The target is Hexapeptide repeat of succinyl-transferase, from bacteria.

Target sequence: MFHEAEPGCHKADHGIKYKVSHTGRNIHIGKNVFINSGCSFQDQGGIYIGDNTLIGHRVVLATLDHDLNPYDRHLLCAPIHIGNRVWIGAGAIITRGVTIGDGAVIAAGAVVTKDVEENTIVGGVPAKFIKKIENVEPIEKK

Starting nanobody binder, numbered sequentially along its chain: QVQLQESGGGLVQAGGSLRLSCAASGSTSSILFMGWYRQAPGKQREFVAISDAEFARYAGSVKGRFTISRDNAKNTVYLQMNSLEPEDTAVYYCNVITVSGDYWGQGTQVTVSA

Here is the predicted structure of the unmutated complex.
Amino acid sequence: MFHEAEPGCHKADHGIKYKVSHTGRNIHIGKNVFINSGCSFQDQGGIYIGDNTLIGHRVVLATLDHDLNPYDRHLLCAPIHIGNRVWIGAGAIITRGVTIGDGAVIAAGAVVTKDVEENTIVGGVPAKFIKKIENVEPIEKK
Amino acid sequence: QVQLQESGGGLVQAGGSLRLSCAASGSTSSILFMGWYRQAPGKQREFVAISDAEFARYAGSVKGRFTISRDNAKNTVYLQMNSLEPEDTAVYYCNVITVSGDYWGQGTQVTVSA
Repeated sequence: MFHEAEPGCHKADHGIKYKVSHTGRNIHIGKNVFINSGCSFQDQGGIYIGDNTLIGHRVVLATLDHDLNPYDRHLLCAPIHIGNRVWIGAGAIITRGVTIGDGAVIAAGAVVTKDVEENTIVGGVPAKFIKKIENVEPIEKK
Repeated sequence: QVQLQESGGGLVQAGGSLRLSCAASGSTSSILFMGWYRQAPGKQREFVAISDAEFARYAGSVKGRFTISRDNAKNTVYLQMNSLEPEDTAVYYCNVITVSGDYWGQGTQVTVSA
């Protein structure tokens, strides 16, 4: 691709069909990142994943949604920024425009609709603050 | 609403091994993370290890020597501590994190002699 798109959404010729974990044209992954099986990355709004981040099974990164009017279905998109040394638990859903700070931990099954501060653990639906953590080493797969 | 029972501490010589256990009971279906902290004399409580179903994270000072594991059927977390050093001497606390907050065990003493 030889144009720079505007910040935000990149429209695909054939719609938004990325349902399986894999590299797309608008997925930007740092060094030493682990992504487990079954993830769904919807990358039209841009997905950025920092170094040393672990992503569990069946995580959804959704950079697009539609407004509530079923006749218009206006497309809403915004990038997802995932920092360095982040831990995203299995089955978590990250919605459009969310920034996840460095060292954050997203509990399994959480639905993250707001930015997550660095070095915090969040969980639940919708995800809420649980506690701060500090001085952690790079994450290891069990 | 979660009760924690720790065991496995004791006295061991440098280079030795210990295995700590922490069994959770009560409202255990809400557990998100299980882990371990420690507090040496005159120091603040510090992070040791934490895990969920897929991943574990360790403090740098114990990485490669300690292994956290979990028996979900028993709601029990373990800390296998190998190649113990005198600076590992501390009270080790089990920590369990739920959506509503976290819970702590009473602690178990680990003493590593030279």

All structures and outcomes here are computed predictions, not measurements.

## Variant 1

Binder Ser51 grazes target Trp87 and Lys142, while binder Ala56 touches Lys142 and shares a backbone hydrogen bond with target Glu140. With p.Ser51Trp and p.Ala56Tyr in CDR2, is the binder predicted to hold on more firmly?

Result: No, far less firmly in the prediction. No reliable binding arrangement emerges, perhaps because two bulky rings crowd the loop. The starting design remains the current lead.

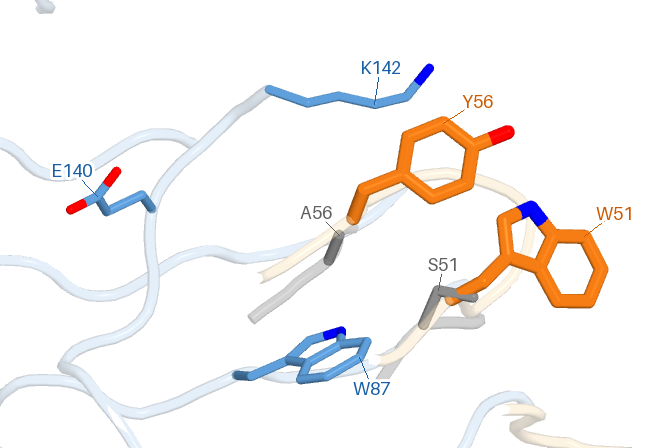
Changes p.Ser51Trp and p.Ala56Tyr near target Trp87, Glu140 and Lys142, with old side chains gray, new ones orange and target residues blue. These views use one predicted model apiece and draw its polar contacts as dashes; some don't hold up in repeat predictions, and the text doesn't count them.

## Variant 2

Binder Leu32 in CDR1 touches target Ala107, and binder Phe55 in CDR2 nestles among target residues including Phe34, Leu54 and Trp87. How do p.Leu32Phe and p.Phe55Gln fare against the current lead?

Result: Likely far worse, with no dependable placement. Polar glutamine may suit that hydrophobic patch poorly, or position 32 may lack room for a ring.

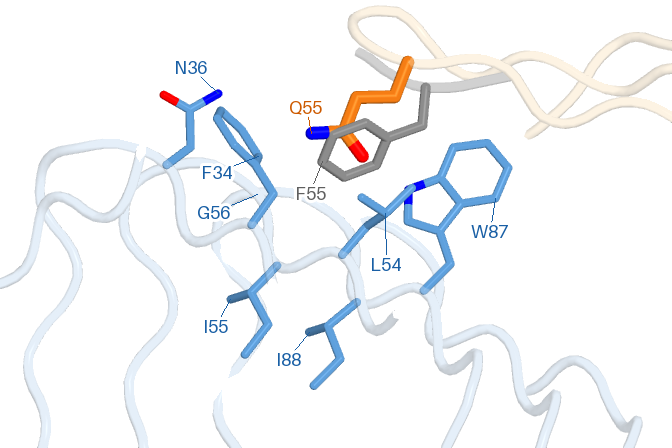
Change p.Phe55Gln near target Phe34, Leu54 and Trp87.

## Variant 3

In CDR2, binder Arg57 hydrogen-bonds to the backbone of target Arg85 and lies against target Trp87, Val136 and Ile139. Binder Tyr58 skims target Glu137 and Glu140. Are p.Arg57Ala and p.Tyr58Trp a gain or a loss?

Result: A large predicted gain, and both changes enter the current lead. Binder Ala57 meets target Val136 and Pro138, binder Trp58 meets target Ile139, and binder Phe47 gains target Glu134. Backbone hydrogen bonds from binder Asp52 and Glu54 shift from target Lys142 to Lys141, while binder Ala56 loses its bond to target Glu140. Removing the long arginine may let the target's tail settle differently, though neither change is tested alone.

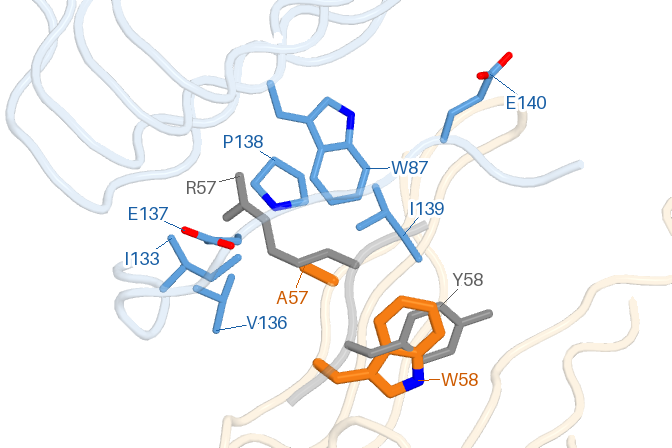
Changes p.Arg57Ala and p.Tyr58Trp near target Trp87, Val136, Pro138 and Ile139.

## Variant 4

Binder Phe55 now contacts target Phe34, Leu54, Ile55, Gly56, Trp87 and Glu140, while binder Thr98 in CDR3 brushes target Ile130. Is a variant with p.Phe55Met and p.Thr98Ile worth synthesizing?

Result: No, it is predicted to bind worse. Methionine keeps only target Leu54, Gly56 and Trp87, and isoleucine remains peripheral. Hydrogen bonds from binder Asp52 to target Trp87 and binder Glu54 to target Asn36 disappear. A flexible chain probably fills the patch less fully than a ring.

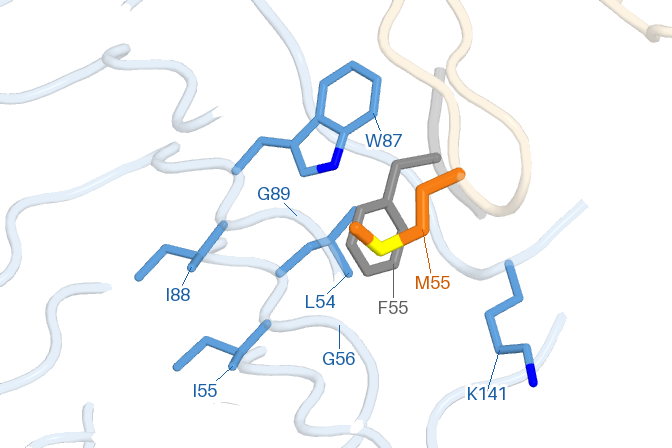
Change p.Phe55Met near target Leu54, Gly56 and Trp87.

## Variant 5

Binder Phe55 covers the hydrophobic patch, and binder Trp58 rests on target Ile139. Can p.Phe55Asp with p.Trp58Tyr be regarded as beneficial?

Result: No, the pair is predicted to be strongly detrimental, leaving the binder's placement uncertain. Burying aspartate's charge among nonpolar groups is a plausible cause.

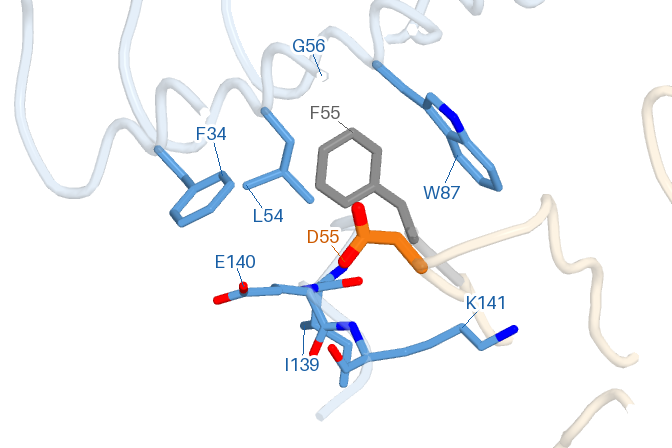
Change p.Phe55Asp, overlaid on the current lead's pose, near target Phe34, Leu54 and Trp87.

## Variant 6

Binder Phe33 in CDR1 contacts target Trp87, Val105, Ala107 and Ile121, and binder Phe55 also leans on Trp87. Do p.Phe33Leu and p.Phe55Asn give a firmer predicted hold?

Result: No, the expected hold is far weaker, with no trustworthy pose. Losing both rings probably strips much of the packing around target Trp87.

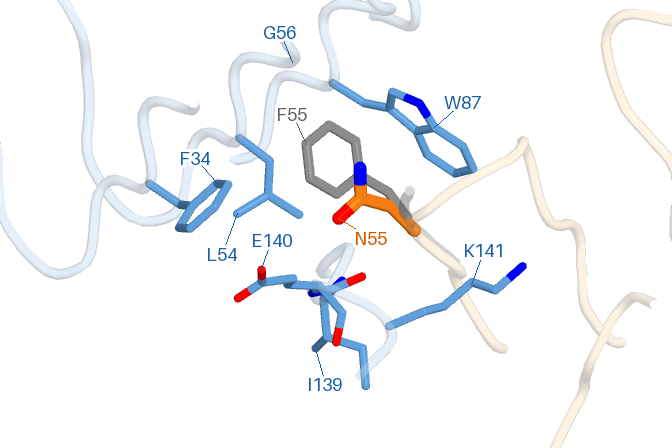
Change p.Phe55Asn, overlaid on the current lead's pose, near target Phe34, Leu54 and Trp87.

## Variant 7

Binder Leu32 touches target Ala107, while binder Ala59 in CDR2 hardly reaches target Val136. How does a binder carrying p.Leu32Val and p.Ala59Pro compare with the current lead?

Result: Likely far worse, and it cannot be placed reliably. Valine may be too short, or proline may distort the backbone.

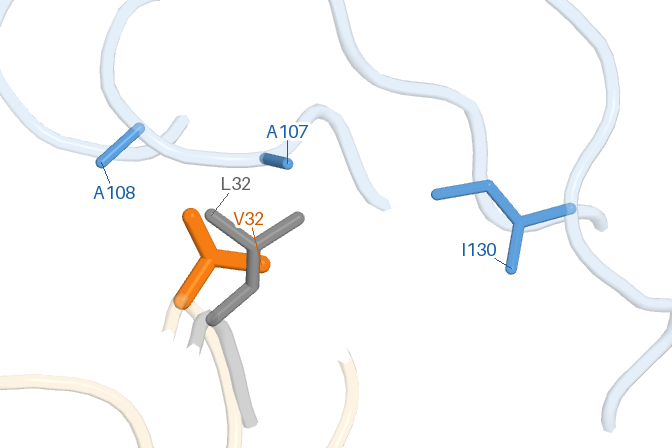
Change p.Leu32Val near target Ala107, Ala108 and Ile130.

## Variant 8

Binder Asp52 in CDR2 lies against target Trp87 and hydrogen-bonds to it, while binder Ala57 touches target Val136 and Pro138. Do p.Asp52Trp and p.Ala57Asp bring a gain or a loss?

Result: A large predicted loss, without a credible complex. Tryptophan cannot accept aspartate's hydrogen bond, and a charge beside target Val136 may add to the cost.

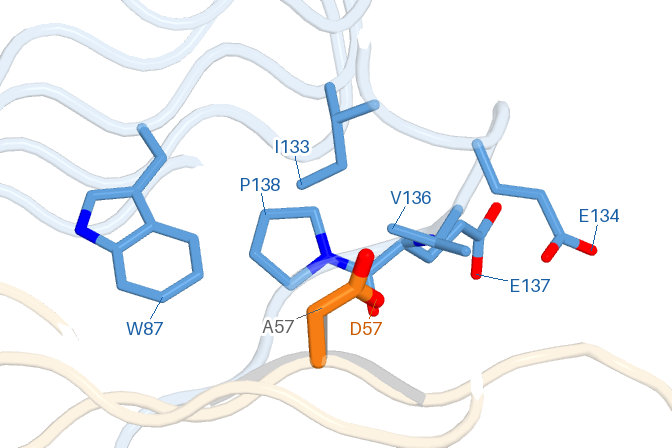
Change p.Ala57Asp, overlaid on the current lead's pose, near target Trp87, Val136 and Pro138.

## Variant 9

Binder Asp52 and Phe55 both press against target Trp87. Does the combination of p.Asp52Ser and p.Phe55Trp merit synthesis?

Result: No, binding is expected to be far worse, and the pose is unresolved. Serine may fall short of the hydrogen bond, or the larger ring may fit awkwardly.

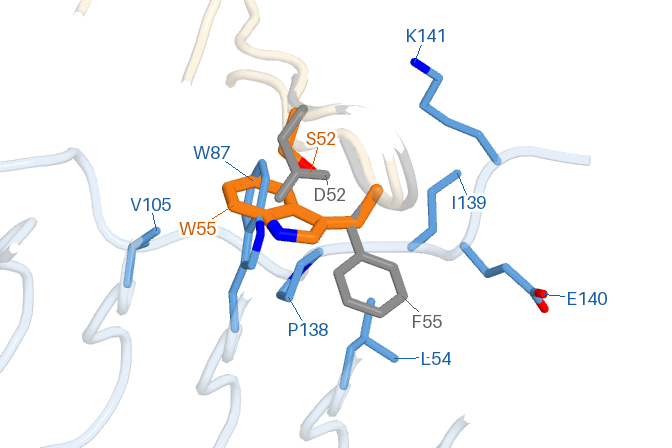
Changes p.Asp52Ser and p.Phe55Trp, overlaid on the current lead's pose, near target Leu54, Trp87 and Lys141.

## Variant 10

Binder Phe55 occupies the hydrophobic patch, and binder Ile97 in CDR3 contacts target Ile130 and Lys131. Do p.Phe55Pro and p.Ile97Val help engage the target?

Result: No, they are predicted to do great harm, and no clear arrangement appears. Proline removes the aromatic surface and may bend CDR2, while valine may loosen CDR3's packing.

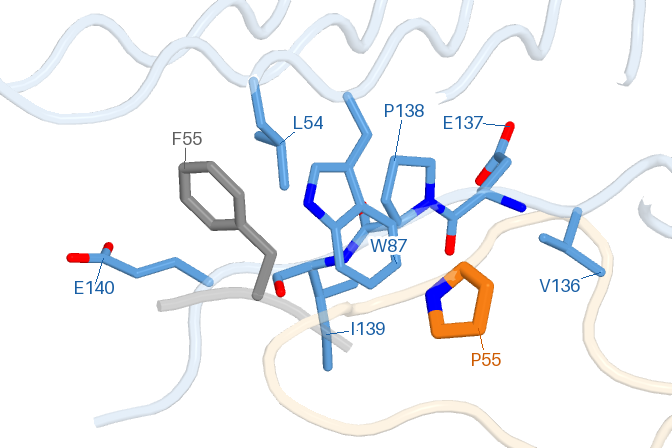
Change p.Phe55Pro, overlaid on the current lead's pose, near target Leu54, Trp87 and Glu140.

## Variant 11

Binder Asp52 hydrogen-bonds with target Trp87 and Lys141, and binder Ala57 adjoins target Val136 and Pro138. Do p.Asp52Tyr and p.Ala57Phe tighten the modelled grip?

Result: No, the modelled grip is far weaker, with no convincing placement. Two added rings may overcrowd the space between target Trp87 and the target's tail.

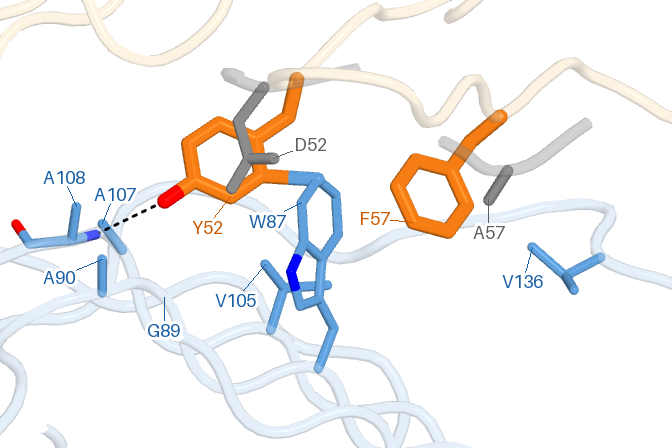
Changes p.Asp52Tyr and p.Ala57Phe near target Trp87, Val105 and Val136.

## Variant 12

Binder Glu54 in CDR2 hydrogen-bonds to target Asn36 and His57, beside binder Phe55 on the hydrophobic patch. How do p.Glu54Val and p.Phe55Asn fare?

Result: Likely far worse than the current lead, and the binding geometry is uncertain. Swapping polar and nonpolar character probably mismatches both sites.

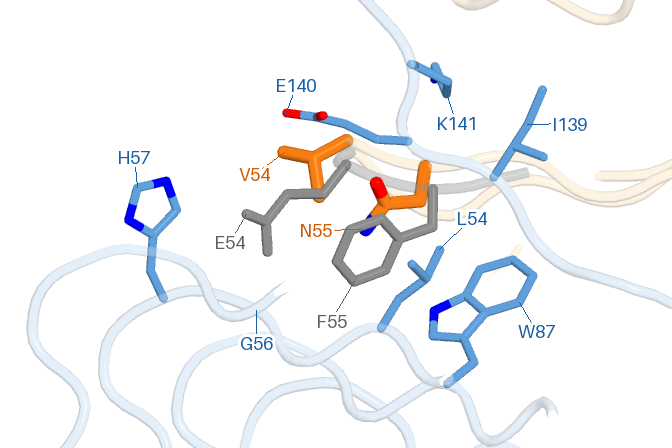
Changes p.Glu54Val and p.Phe55Asn, overlaid on the current lead's pose, near target Leu54, His57 and Trp87.

## Variant 13

Binder Phe55 sits against target Leu54 and Trp87, and binder Ala57 against target Val136 and Pro138. Is p.Phe55Asn with p.Ala57Leu a gain or a loss?

Result: A large computed loss, with no dependable pose. Every variant with asparagine at 55 so far behaves this way, so leucine's own effect is unclear.

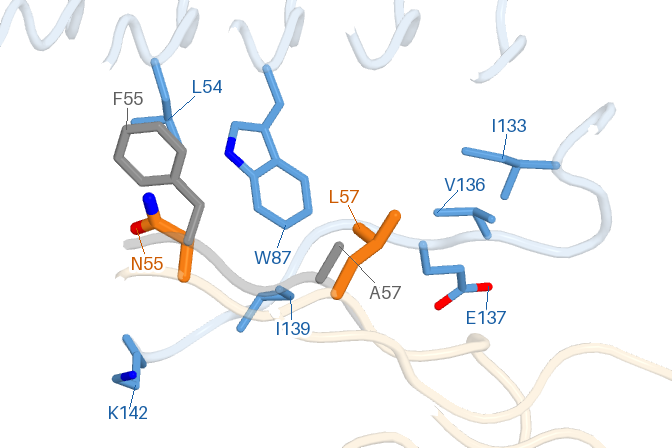
Changes p.Phe55Asn and p.Ala57Leu near target Leu54, Trp87 and Val136.

## Variant 14

Binder Phe55 fills the hydrophobic patch, and binder Asn95 in CDR3 hydrogen-bonds to target Lys131. Are p.Phe55Trp and p.Asn95Thr worth making?

Result: No, predicted binding is far worse. Tryptophan keeps most of the patch contacts, but threonine finds no lasting partner. Binder Asp52 loses its hydrogen bond to target Trp87, and binder Phe47 trades target Glu134 and Val136 for Ile133. The larger ring may displace its neighbours, though the lost Lys131 bond could matter too.

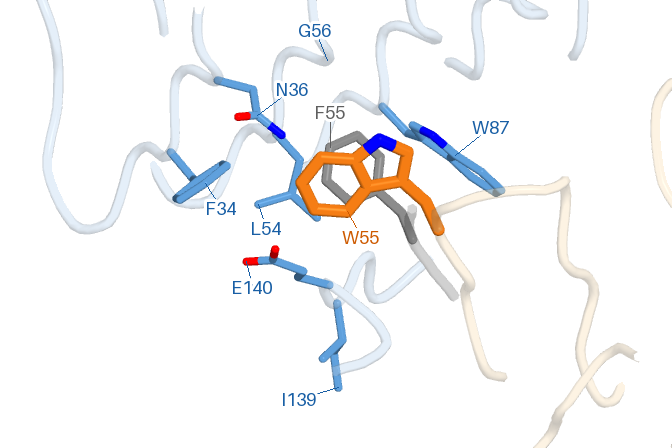
Change p.Phe55Trp near target Phe34, Leu54 and Trp87.

## Variant 15

Binder Trp58 rests on target Ile139, while binder Ser100 in CDR3 has no consistent target contact. Can p.Trp58Tyr with p.Ser100Lys be considered beneficial?

Result: Yes, the pair is predicted to be beneficial, and both changes join the current lead. Tyrosine still touches target Ile139 and lysine makes no stable contact, so the contacts do not explain the gain.

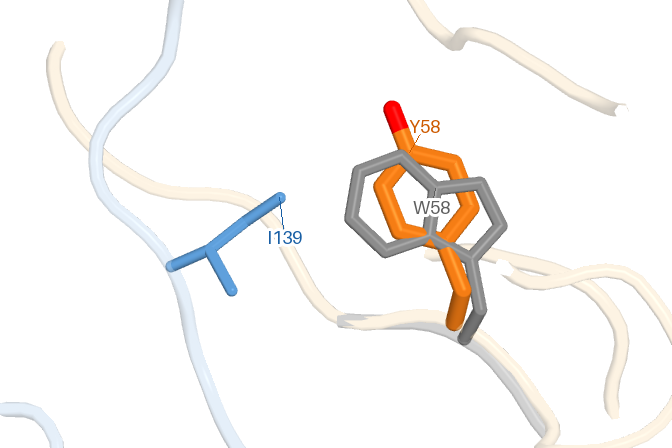
Change p.Trp58Tyr beside target Ile139.

## Variant 16

Binder Leu32 touches target Ala107, and binder Ala57 touches target Val136. With p.Leu32Asn and p.Ala57Arg, is a firmer hold expected?

Result: No, a far weaker one is predicted. Asparagine still meets target Ala107. Arginine hydrogen-bonds to the backbones of target Arg85 and Gly103 and contacts target Trp87, Val136 and Ile139. The tail's backbone bonds revert to their starting pattern, and binder Phe47 loses target Glu134. Arginine may impose a poorer tail arrangement despite its extra contacts, although polarity at 32 could also hurt.

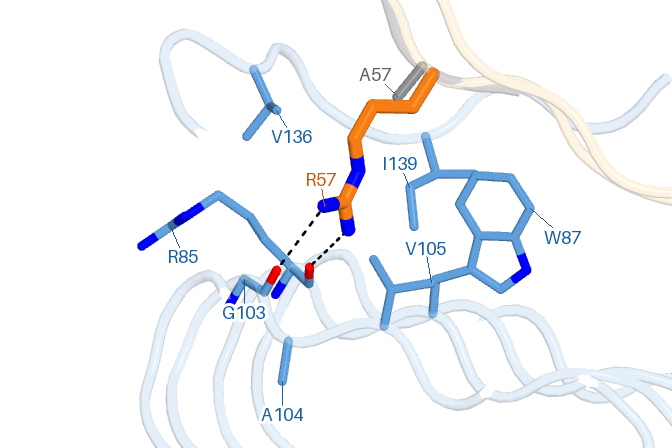
Change p.Ala57Arg near target Arg85, Trp87, Gly103 and Val136.

## What the predictions favor

The best design is variant 15, which carries p.Arg57Ala and p.Ser100Lys, with Tyr58 restored. It is predicted to bind far better than the start, with a confidently modelled interface.

Final sequence: QVQLQESGGGLVQAGGSLRLSCAASGSTSSILFMGWYRQAPGKQREFVAISDAEFAAYAGSVKGRFTISRDNAKNTVYLQMNSLEPEDTAVYYCNVITVKGDYWGQGTQVTVSA

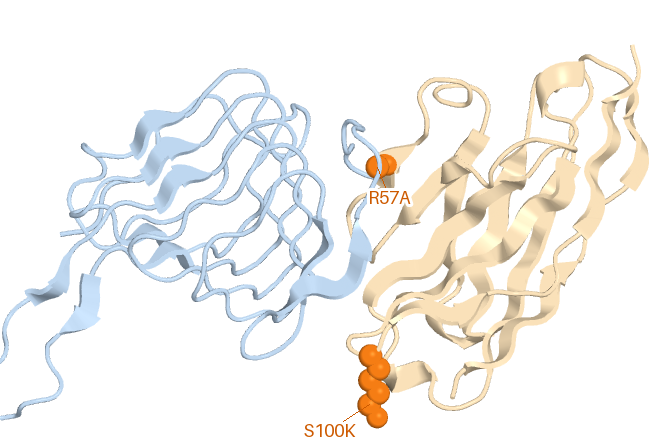
The final complex, with the target pale blue, the binder pale orange and side chains differing from the start as orange spheres.

Because the changes come in pairs, preferences at single positions are inferences. The predictions favor binder Phe33 and Phe55 on the hydrophobic surface around target Trp87, supported by nonpolar Leu32 and Ile50. They favor acidic hydrogen-bonding partners nearby: binder Asp52 for target Trp87, and binder Glu54 for target Asn36 and His57.

Along the target's tail, they favor a small alanine at binder position 57, with aromatic residues at 47 and 58. Target Lys131 receives packing from binder Ile97, a hydrogen bond from binder Tyr37 and a salt bridge from binder Asp102.

The predictions argue against replacing binder Phe55, even with methionine or tryptophan, against exchanging binder Leu32 or Asp52, and against bulk or charge at binder position 57.